Student: A histidine sits on a helix at this site, next to a strand carrying a glutamate. The target is a nuclear transport factor 2 family protein, and the binder is a 72-residue minibinder.

Target: MDPQDEFLSWAGPALHAAEAALAVGDPSHRIAMWSHRDPVSLFGAVGVSATGWDRLEPTFRRVAARLAGGHDVTVELMASDVVGDMAYTAAVVRFVGTIDGGEPRPFALRATSVFRREDGEWKVIHEHTDFISPDTPTDS

Starting binder: SEEKMKEAAAEMLKIIDEMLAAGNSSNRILSRLPIYLYNKSKELKANGKEGISAKEYAELYGAALEELKRRQ

Folding the sequences together gives this model.
Amino acid sequence: MDPQDEFLSWAGPALHAAEAALAVGDPSHRIAMWSHRDPVSLFGAVGVSATGWDRLEPTFRRVAARLAGGHDVTVELMASDVVGDMAYTAAVVRFVGTIDGGEPRPFALRATSVFRREDGEWKVIHEHTDFISPDTPTDS
Amino acid sequence: SEEKMKEAAAEMLKIIDEMLAAGNSSNRILSRLPIYLYNKSKELKANGKEGISAKEYAELYGAALEELKRRQ
Repeated sequence: MDPQDEFLSWAGPALHAAEAALAVGDPSHRIAMWSHRDPVSLFGAVGVSATGWDRLEPTFRRVAARLAGGHDVTVELMASDVVGDMAYTAAVVRFVGTIDGGEPRPFALRATSVFRREDGEWKVIHEHTDFISPDTPTDS
Repeated sequence: SEEKMKEAAAEMLKIIDEMLAAGNSSNRILSRLPIYLYNKSKELKANGKEGISAKEYAELYGAALEELKRRQ
């Protein structure tokens, strides 16, 4: 299996598990998937711009606390590449659920994730997300 | 277990067949397979069985990638 397929075989399920858990208020998969070794950074869709694991870990816990009832979670990988010990994914994430309470509704966001290989394992070191209309189609 | 993995692989092939017939792209199909695996894992646990591990997820997802490439 070529290096890109090996990366995707890990990343696809791992990204989905982290998003599905987060959508029901569980940050644990995301915390485990990210590197705890600086530099790390997050440009989050809910207005977070932060660097450093000491800031990101409590940020993931605070973001998770705002999410509930998530289901029908998909992560559609639109692009990815692996070059040495670095990789990236560009994805559209969709789910139905709540952010800060209220009635369940659909959400969609674009997510760019950057990965670094650490001790033989892939870890996320940066993510940039923004909300898009849940009706926005994706070309693949 | 081996039988759990064979059942999951067979169901994934069925999903691939159905979604290709419906005109879905490989990216769309790959985005849906984790939902099936997640739900299957929850069902197994609800019935007192072991769920699907992270390694097993990766193996099944990798097999789906190879199958979709083969069908191109």

How do they meet?

Tutor: The binder's second helix lies against that histidine, His16, and the strand around Glu76. Its third helix follows the target from Asp2 to Pro13. All structures and binding outcomes here come from computation rather than measurement.

Student: The first trial is S31L/P34Q, in the second helix. Binder Ser31 rests against target Glu76, and Pro34 against His16. What happens?

Tutor: It ranks far worse than the start, and no reliable binding pose emerges. Both replacements are larger, so crowding is plausible, but neither can be blamed alone.

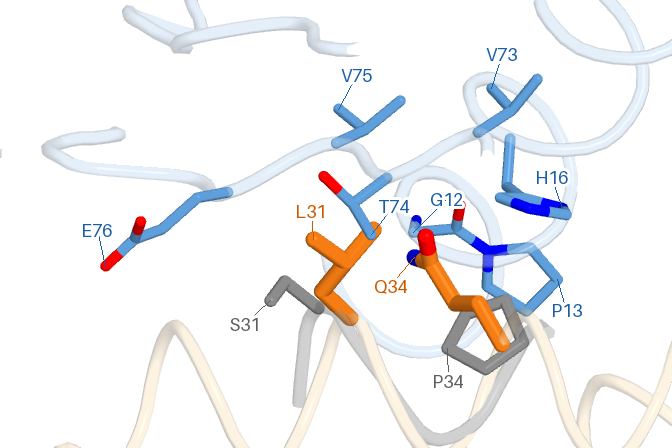
S31L/P34Q laid onto the earlier pose, with old side chains gray, new ones orange, and target residues, including His16 and Glu76, blue. Throughout, dashed lines are the polar contacts of just the one model drawn; a bond that most other predictions lack is treated as absent in the text.

Student: What about R28K/E66K? Binder Arg28 forms a salt bridge with target Glu76 and a hydrogen bond with Thr138, while Glu66, in the third helix, grazes target Met1.

Tutor: The pair comes out ahead in the prediction and becomes the running best. Lys28 keeps both interactions despite lying near the target's positive Arg94, and binder Asn27 now touches Glu76. Lys66 has no lasting contact. Either the shorter side chain at 28 or the charge reversal might be responsible.

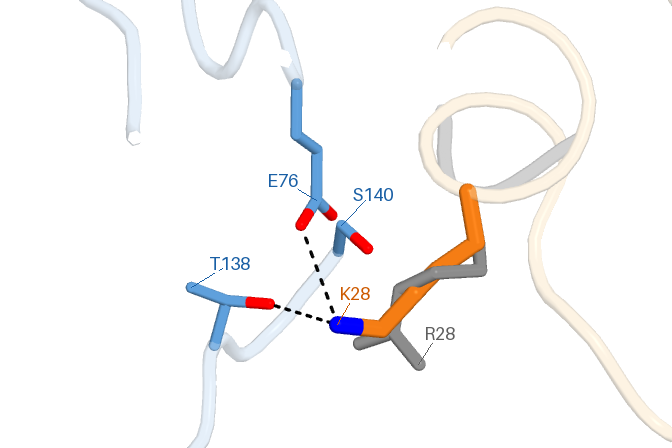
R28K with target Glu76, Thr138 and Ser140.

Student: Binder Ile35 lies against target Val73, just before the strand. How does I35Y fare?

Tutor: It is predicted to be very harmful, leaving the binder without a dependable placement. There is probably too little room for an aromatic ring.

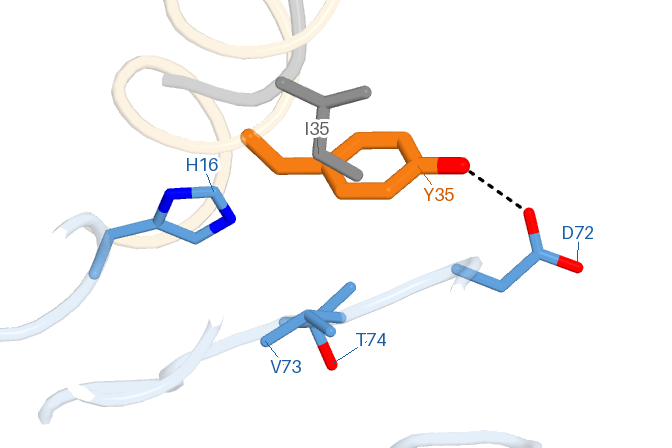
I35Y with target His16, Asp72, Val73 and Thr74.

Student: K28T/Y61W changes the binder lysine paired with target Glu76, plus Tyr61, which covers target Leu8, Ser9, Gly12 and Pro13. What follows?

Tutor: The design ranks far worse, and its pose is uncertain. Threonine cannot form the salt bridge, and tryptophan may not fit the shallow patch at Gly12, but their effects are not separated.

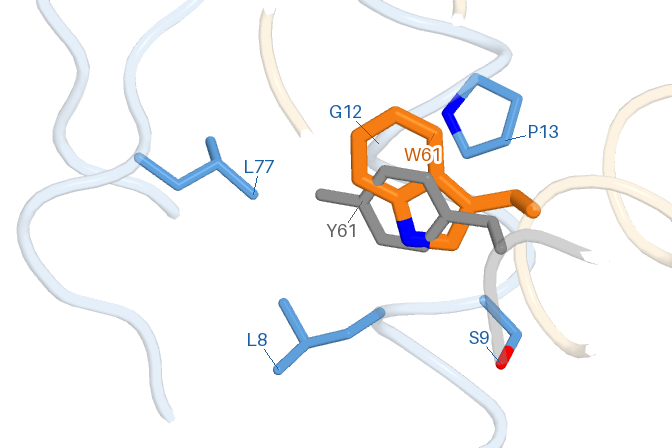
Y61W with target Leu8, Ser9, Gly12 and Pro13.

Student: And S25A/S31Y? Ser25, in a binder loop, touches target Ser140, and Ser31 touches target Glu76.

Tutor: This falls far behind in the prediction, with no trustworthy arrangement. As with leucine, bulk at 31 may hold the helix off the strand, though losing the Ser25 hydroxyl could also matter.

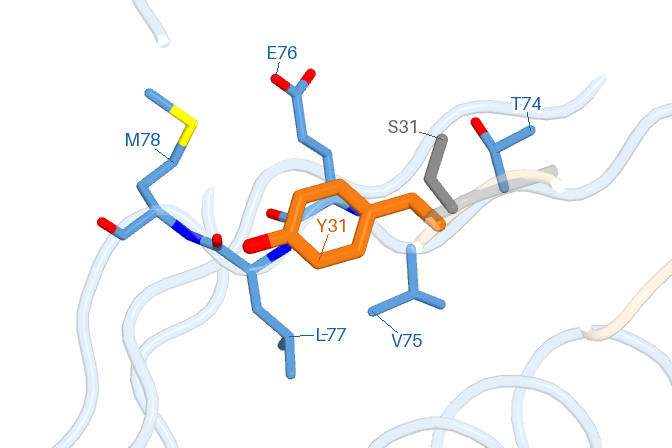
S31Y laid onto the earlier pose, with target Thr74 through Met78.

Student: Binder Asn27 hydrogen-bonds to the backbone of target Leu77, and both it and Lys28 contact Glu76. What does N27K/K28L do?

Tutor: It is predicted to weaken binding greatly, and the complex cannot be modelled with confidence. Removing the amide and its neighbouring salt bridge together probably loosens the hold on the strand.

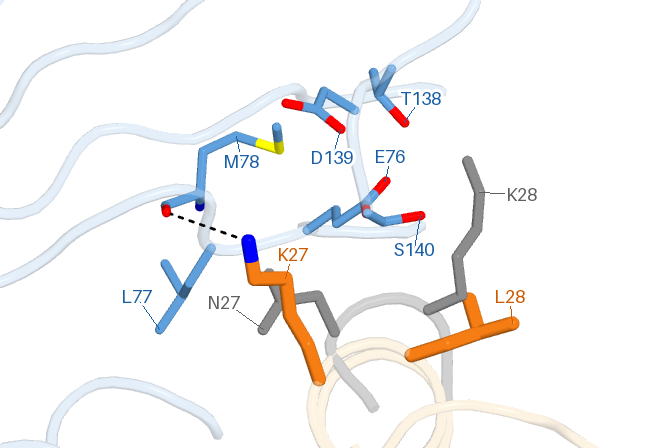
N27K/K28L with target Glu76, Leu77 and Thr138.

Student: In the binder's third helix, Tyr57 leans on target Pro13. How about Y57Q?

Tutor: It ranks far better and joins R28K/E66K in the running best. Gln57 still meets Pro13, and binder Pro34 now reaches it too. Perhaps the slimmer, flexible side chain lets both helices settle against the target.

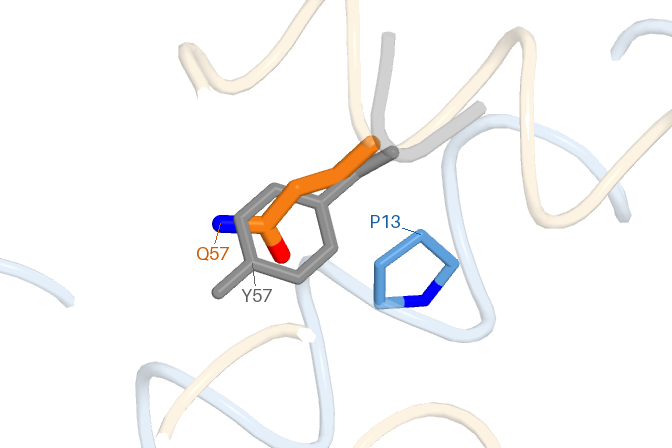
Y57Q with target Pro13.

Student: Binder Arg32 only brushes target Thr74, as Gly62 does target Ser9. What comes of R32E/G62P?

Tutor: The pair is predicted to be very harmful. Glu32 makes no stable contact, Pro62 meets target Met1 and Ser9, and binder Lys28 loses its salt bridge. Proline may distort the third helix, and the new acid may repel target Glu76.

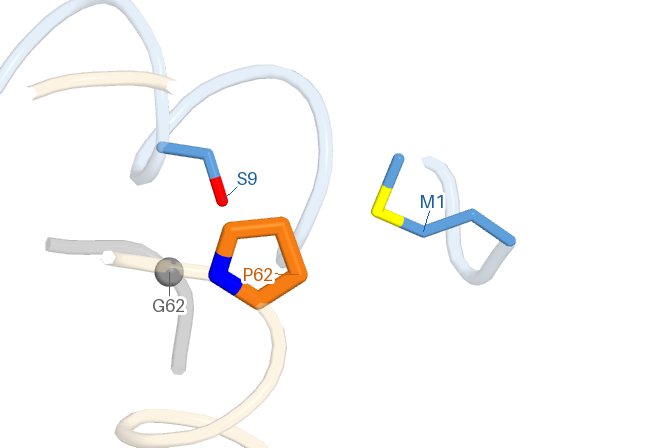
G62P with target Met1 and Ser9.

Student: Binder Ala58 is just within reach of target Ser9, Trp10 and Pro13. Where does A58M land?

Tutor: It ranks worse. Methionine presses against Ser9 and Trp10, but binder Tyr38 loses contact with target Ala17. The added length may nudge the rest of the interface out of place.

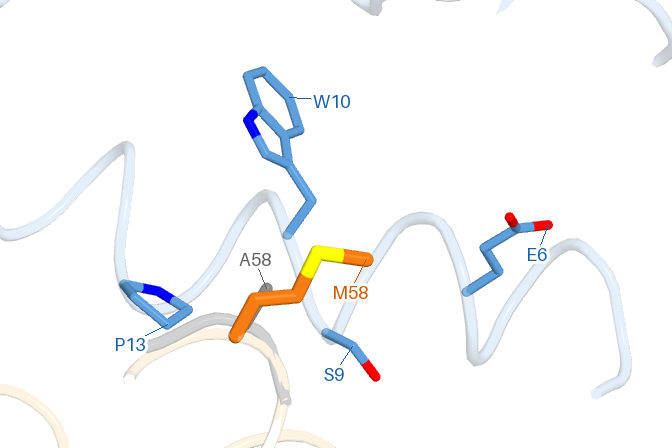
A58M with target Ser9, Trp10 and Pro13.

Student: K28F/I35E replaces the binder lysine bridging to target Glu76 and the isoleucine now resting on target His16. What is the result?

Tutor: Together they are predicted to be harmless, ranking about level, so the running best stays. Phe28 hardly reaches Glu76, but binder Asn27 gains a hydrogen bond to it. Glu35 hydrogen-bonds to His16 and the backbone of target Asp72 and Val73, despite Asp72's like charge. These bonds may offset the lost salt bridge.

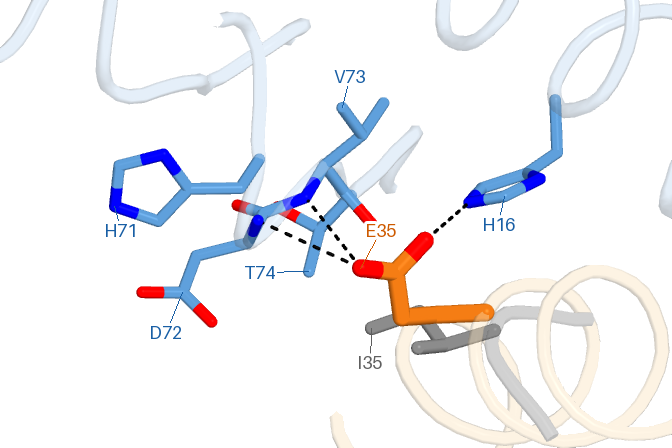
I35E with target His16, Asp72 and Val73.

Student: And Q57I/L65F? Binder Gln57 touches target Pro13, and Leu65 touches target Asp5.

Tutor: That comes out far behind in the prediction. Phe65 contacts target Asp5 and Leu8, but Ile57 has no steady partner, and the binder's second helix loses contacts with target Pro13, His16 and Ala17. Either mutation might be shifting how the binder sits.

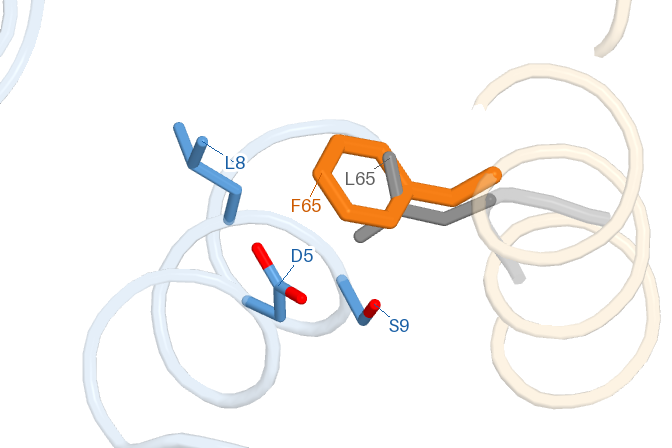
L65F with target Asp5, Leu8 and Ser9.

Student: Binder Pro34 lies against target Pro13 and His16, with Ile35 also on His16. What about P34A/I35A?

Tutor: It is predicted to strengthen binding, and both mutations are carried forward. Ala34 keeps the His16 contact, while Ala35 only skims target His16 and Val73. Contacts do not explain the gain, though alanine may steady the second helix, since proline lacks a backbone hydrogen-bond donor.

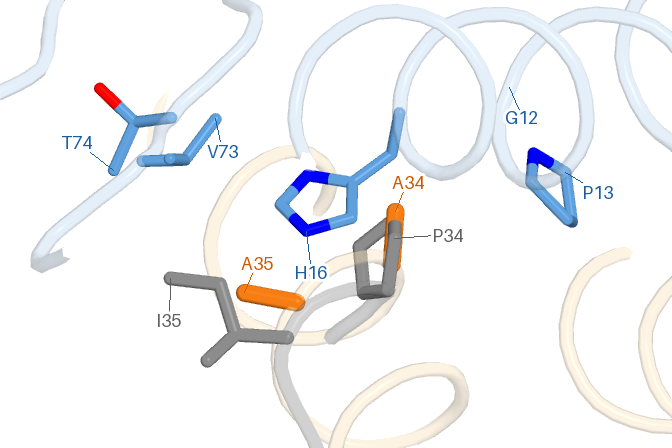
P34A/I35A with target Pro13, His16 and Val73.

Student: A34Q/G62Y changes that binder alanine on His16 and the glycine grazing target Ser9. How does it compare?

Tutor: It ranks worse. Gln34 touches target Gly12 and His16 and hydrogen-bonds to the Val75 backbone, while Tyr62 covers target Met1, Asp5 and Ser9. Binder Leu65 moves from Asp5 to Ser9, suggesting that the added bulk disturbs existing packing.

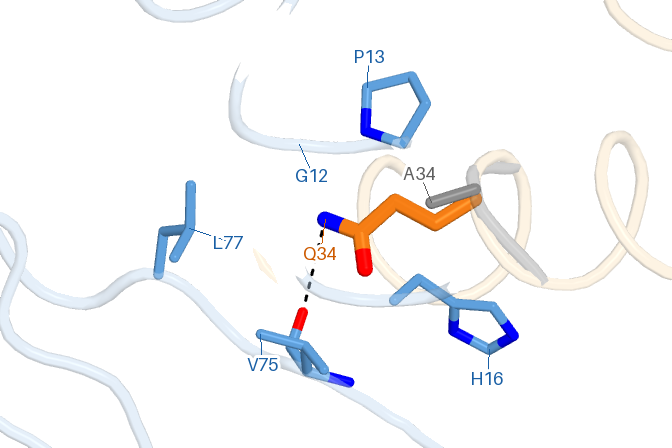
A34Q with target Gly12, His16 and Val75.

Student: What does A34K do alone, at that same contact with target His16?

Tutor: It is predicted to be harmful. Lys34 reaches target Gly12, His16 and Val75, and both it and binder Ser31 hydrogen-bond to the Val75 backbone. Yet binder Leu65 again leaves target Asp5. A long side chain here may act as a wedge, which would fit both glutamine variants too.

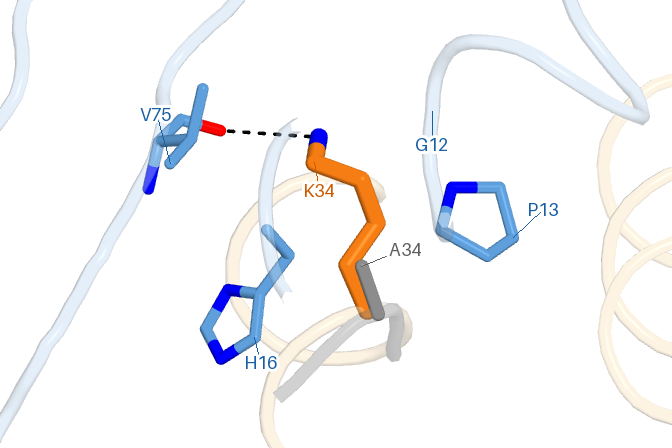
A34K with target Gly12, Pro13, His16 and Val75.

Student: Binder Tyr38 spans target His16, Ala17 and Ala20. What happens with Y38F?

Tutor: The ranking is about unchanged, and the running best keeps tyrosine. Phenylalanine covers the same residues, although binder Ser25 and Asn27 lose their links to target Ser140. The ring seems to matter more than its hydroxyl.

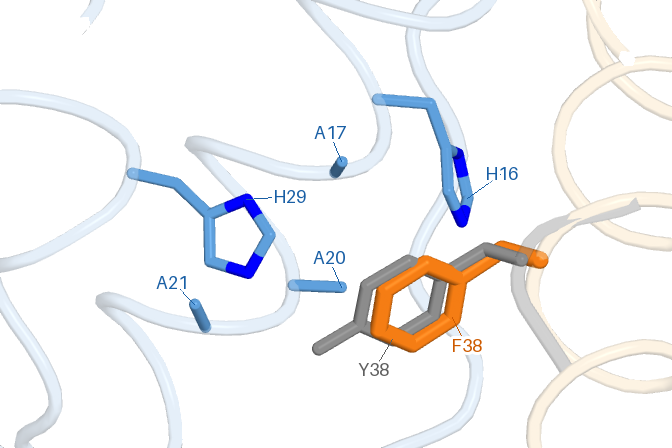
Y38F with target His16, Ala17 and Ala20.

Student: And A58S, where the binder's alanine lightly touches target Ser9, Trp10 and Pro13?

Tutor: It is predicted to be harmless, with no real gain, and is not kept. Serine hydrogen-bonds to the Ser9 backbone. Unlike methionine, it is probably small enough to fit, but its new bond may merely replace one with water.

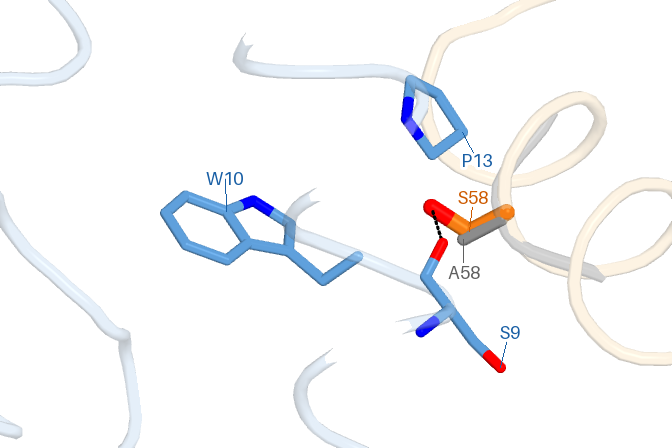
A58S with target Ser9, Trp10 and Pro13.

Student: Y38M/Q57F changes the binder's ring over target His16, Ala17 and Ala20, and its glutamine on Pro13. How does that rank?

Tutor: Far worse. Met38 retains only His16, Phe57 touches Pro13, and binder Tyr61 loses target Leu8 and Ser9. A ring at 57 may fit poorly, as the earlier tyrosine suggests, while methionine may cover less surface at 38.

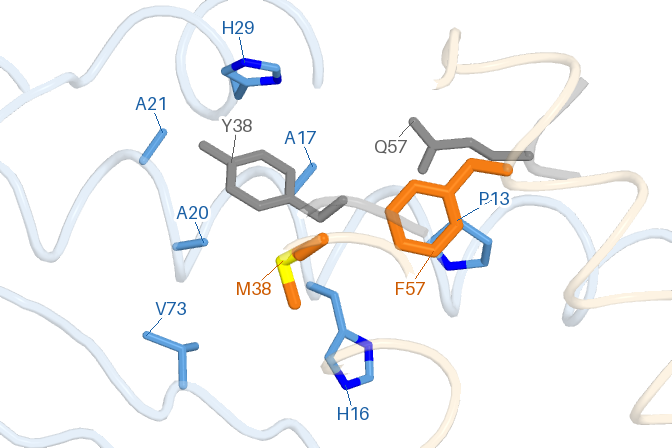
Y38M/Q57F with target Pro13, His16, Ala17 and Ala20.

Student: Binder Ser31 sits against target Glu76, and Lys69 forms a salt bridge with target Asp5. What about S31F/K69H?

Tutor: It is predicted to weaken binding sharply. Phe31 spreads over target Thr74, Val75 and Glu76, while binder Asn27 loses its packing against Glu76 and Ser140. His69 offers Asp5 a hydrogen bond instead of a salt bridge. Crowding at the strand and the lost charge pair could both contribute.

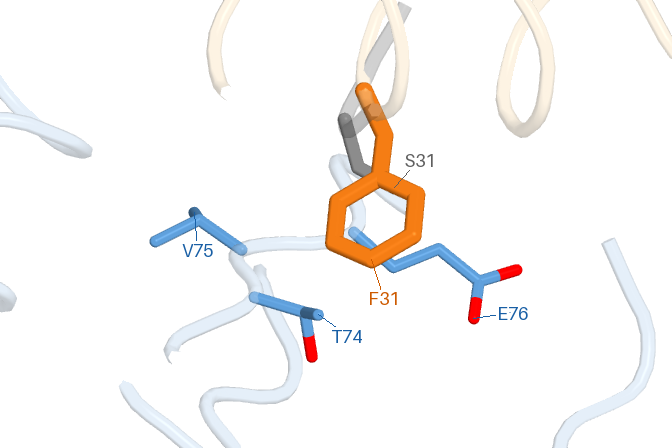
S31F with target Thr74, Val75 and Glu76.

Student: How does Y38M/G62Y fare, replacing the binder's tyrosine on target His16, Ala17 and Ala20, and its glycine beside Ser9?

Tutor: It comes out behind in the prediction. Met38 keeps His16 and Ala20 but misses Ala17, and Tyr62 contacts target Met1, Asp5 and Ser9. The missing ring or the added bulk may be the cause, but neither mutation is tested alone.

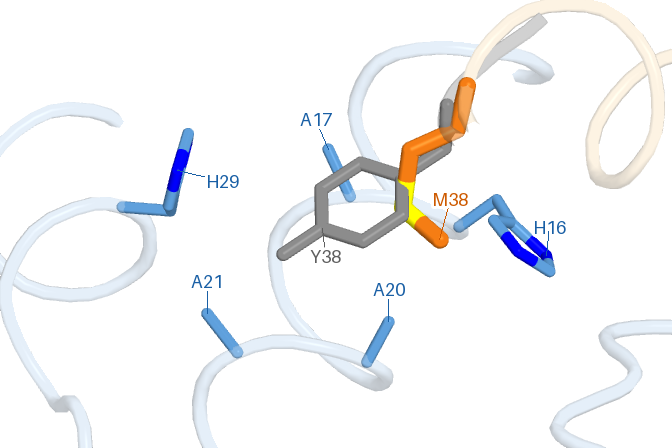
Y38M with target His16, Ala17 and Ala20.

Student: Which design is best overall?

Tutor: The one carrying R28K/P34A/I35A/Y57Q/E66K, which ranks far better than the start.

Its sequence is: SEEKMKEAAAEMLKIIDEMLAAGNSSNKILSRLAAYLYNKSKELKANGKEGISAKEQAELYGAALKELKRRQ

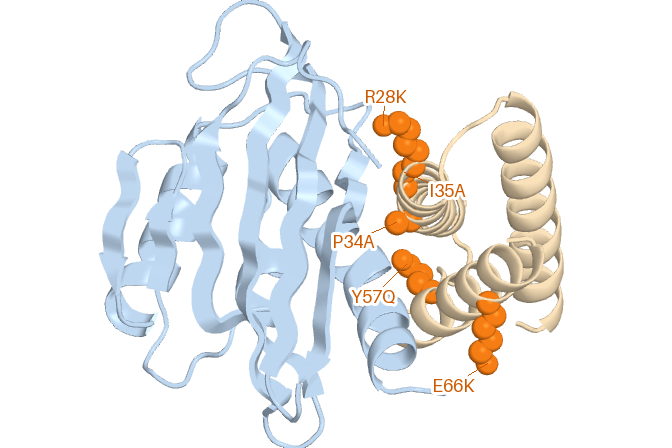
The final complex, with the target pale blue, the binder pale orange, and side chains that differ from the start as orange spheres.

Student: What does this target want from a binder?

Tutor: The predictions favor polar anchors flanking a closely fitted middle. At one end, binder Asn27 bonds to the target's Leu77 backbone and Lys28 pairs with Glu76, though that salt bridge can go when Glu35 comes with the change. At the other, binder Lys69 pairs with target Asp5. Between them, binder Tyr61 and Leu65 cover the target helix from Asp5 to Pro13, and tyrosine or phenylalanine at 38 covers His16, Ala17 and Ala20.

They also favor glutamine at binder position 57, alanines at 34 and 35, and small residues at 31, 58 and 62, although the evidence for 27, 28, 31, 61, 62, 65 and 69 comes only from paired mutations. They argue against long side chains at 34 and 58, rings at 35 and 57, and probably bulk at 31 or proline within the contacting helices. On this surface, additional contacts often accompany a worse prediction.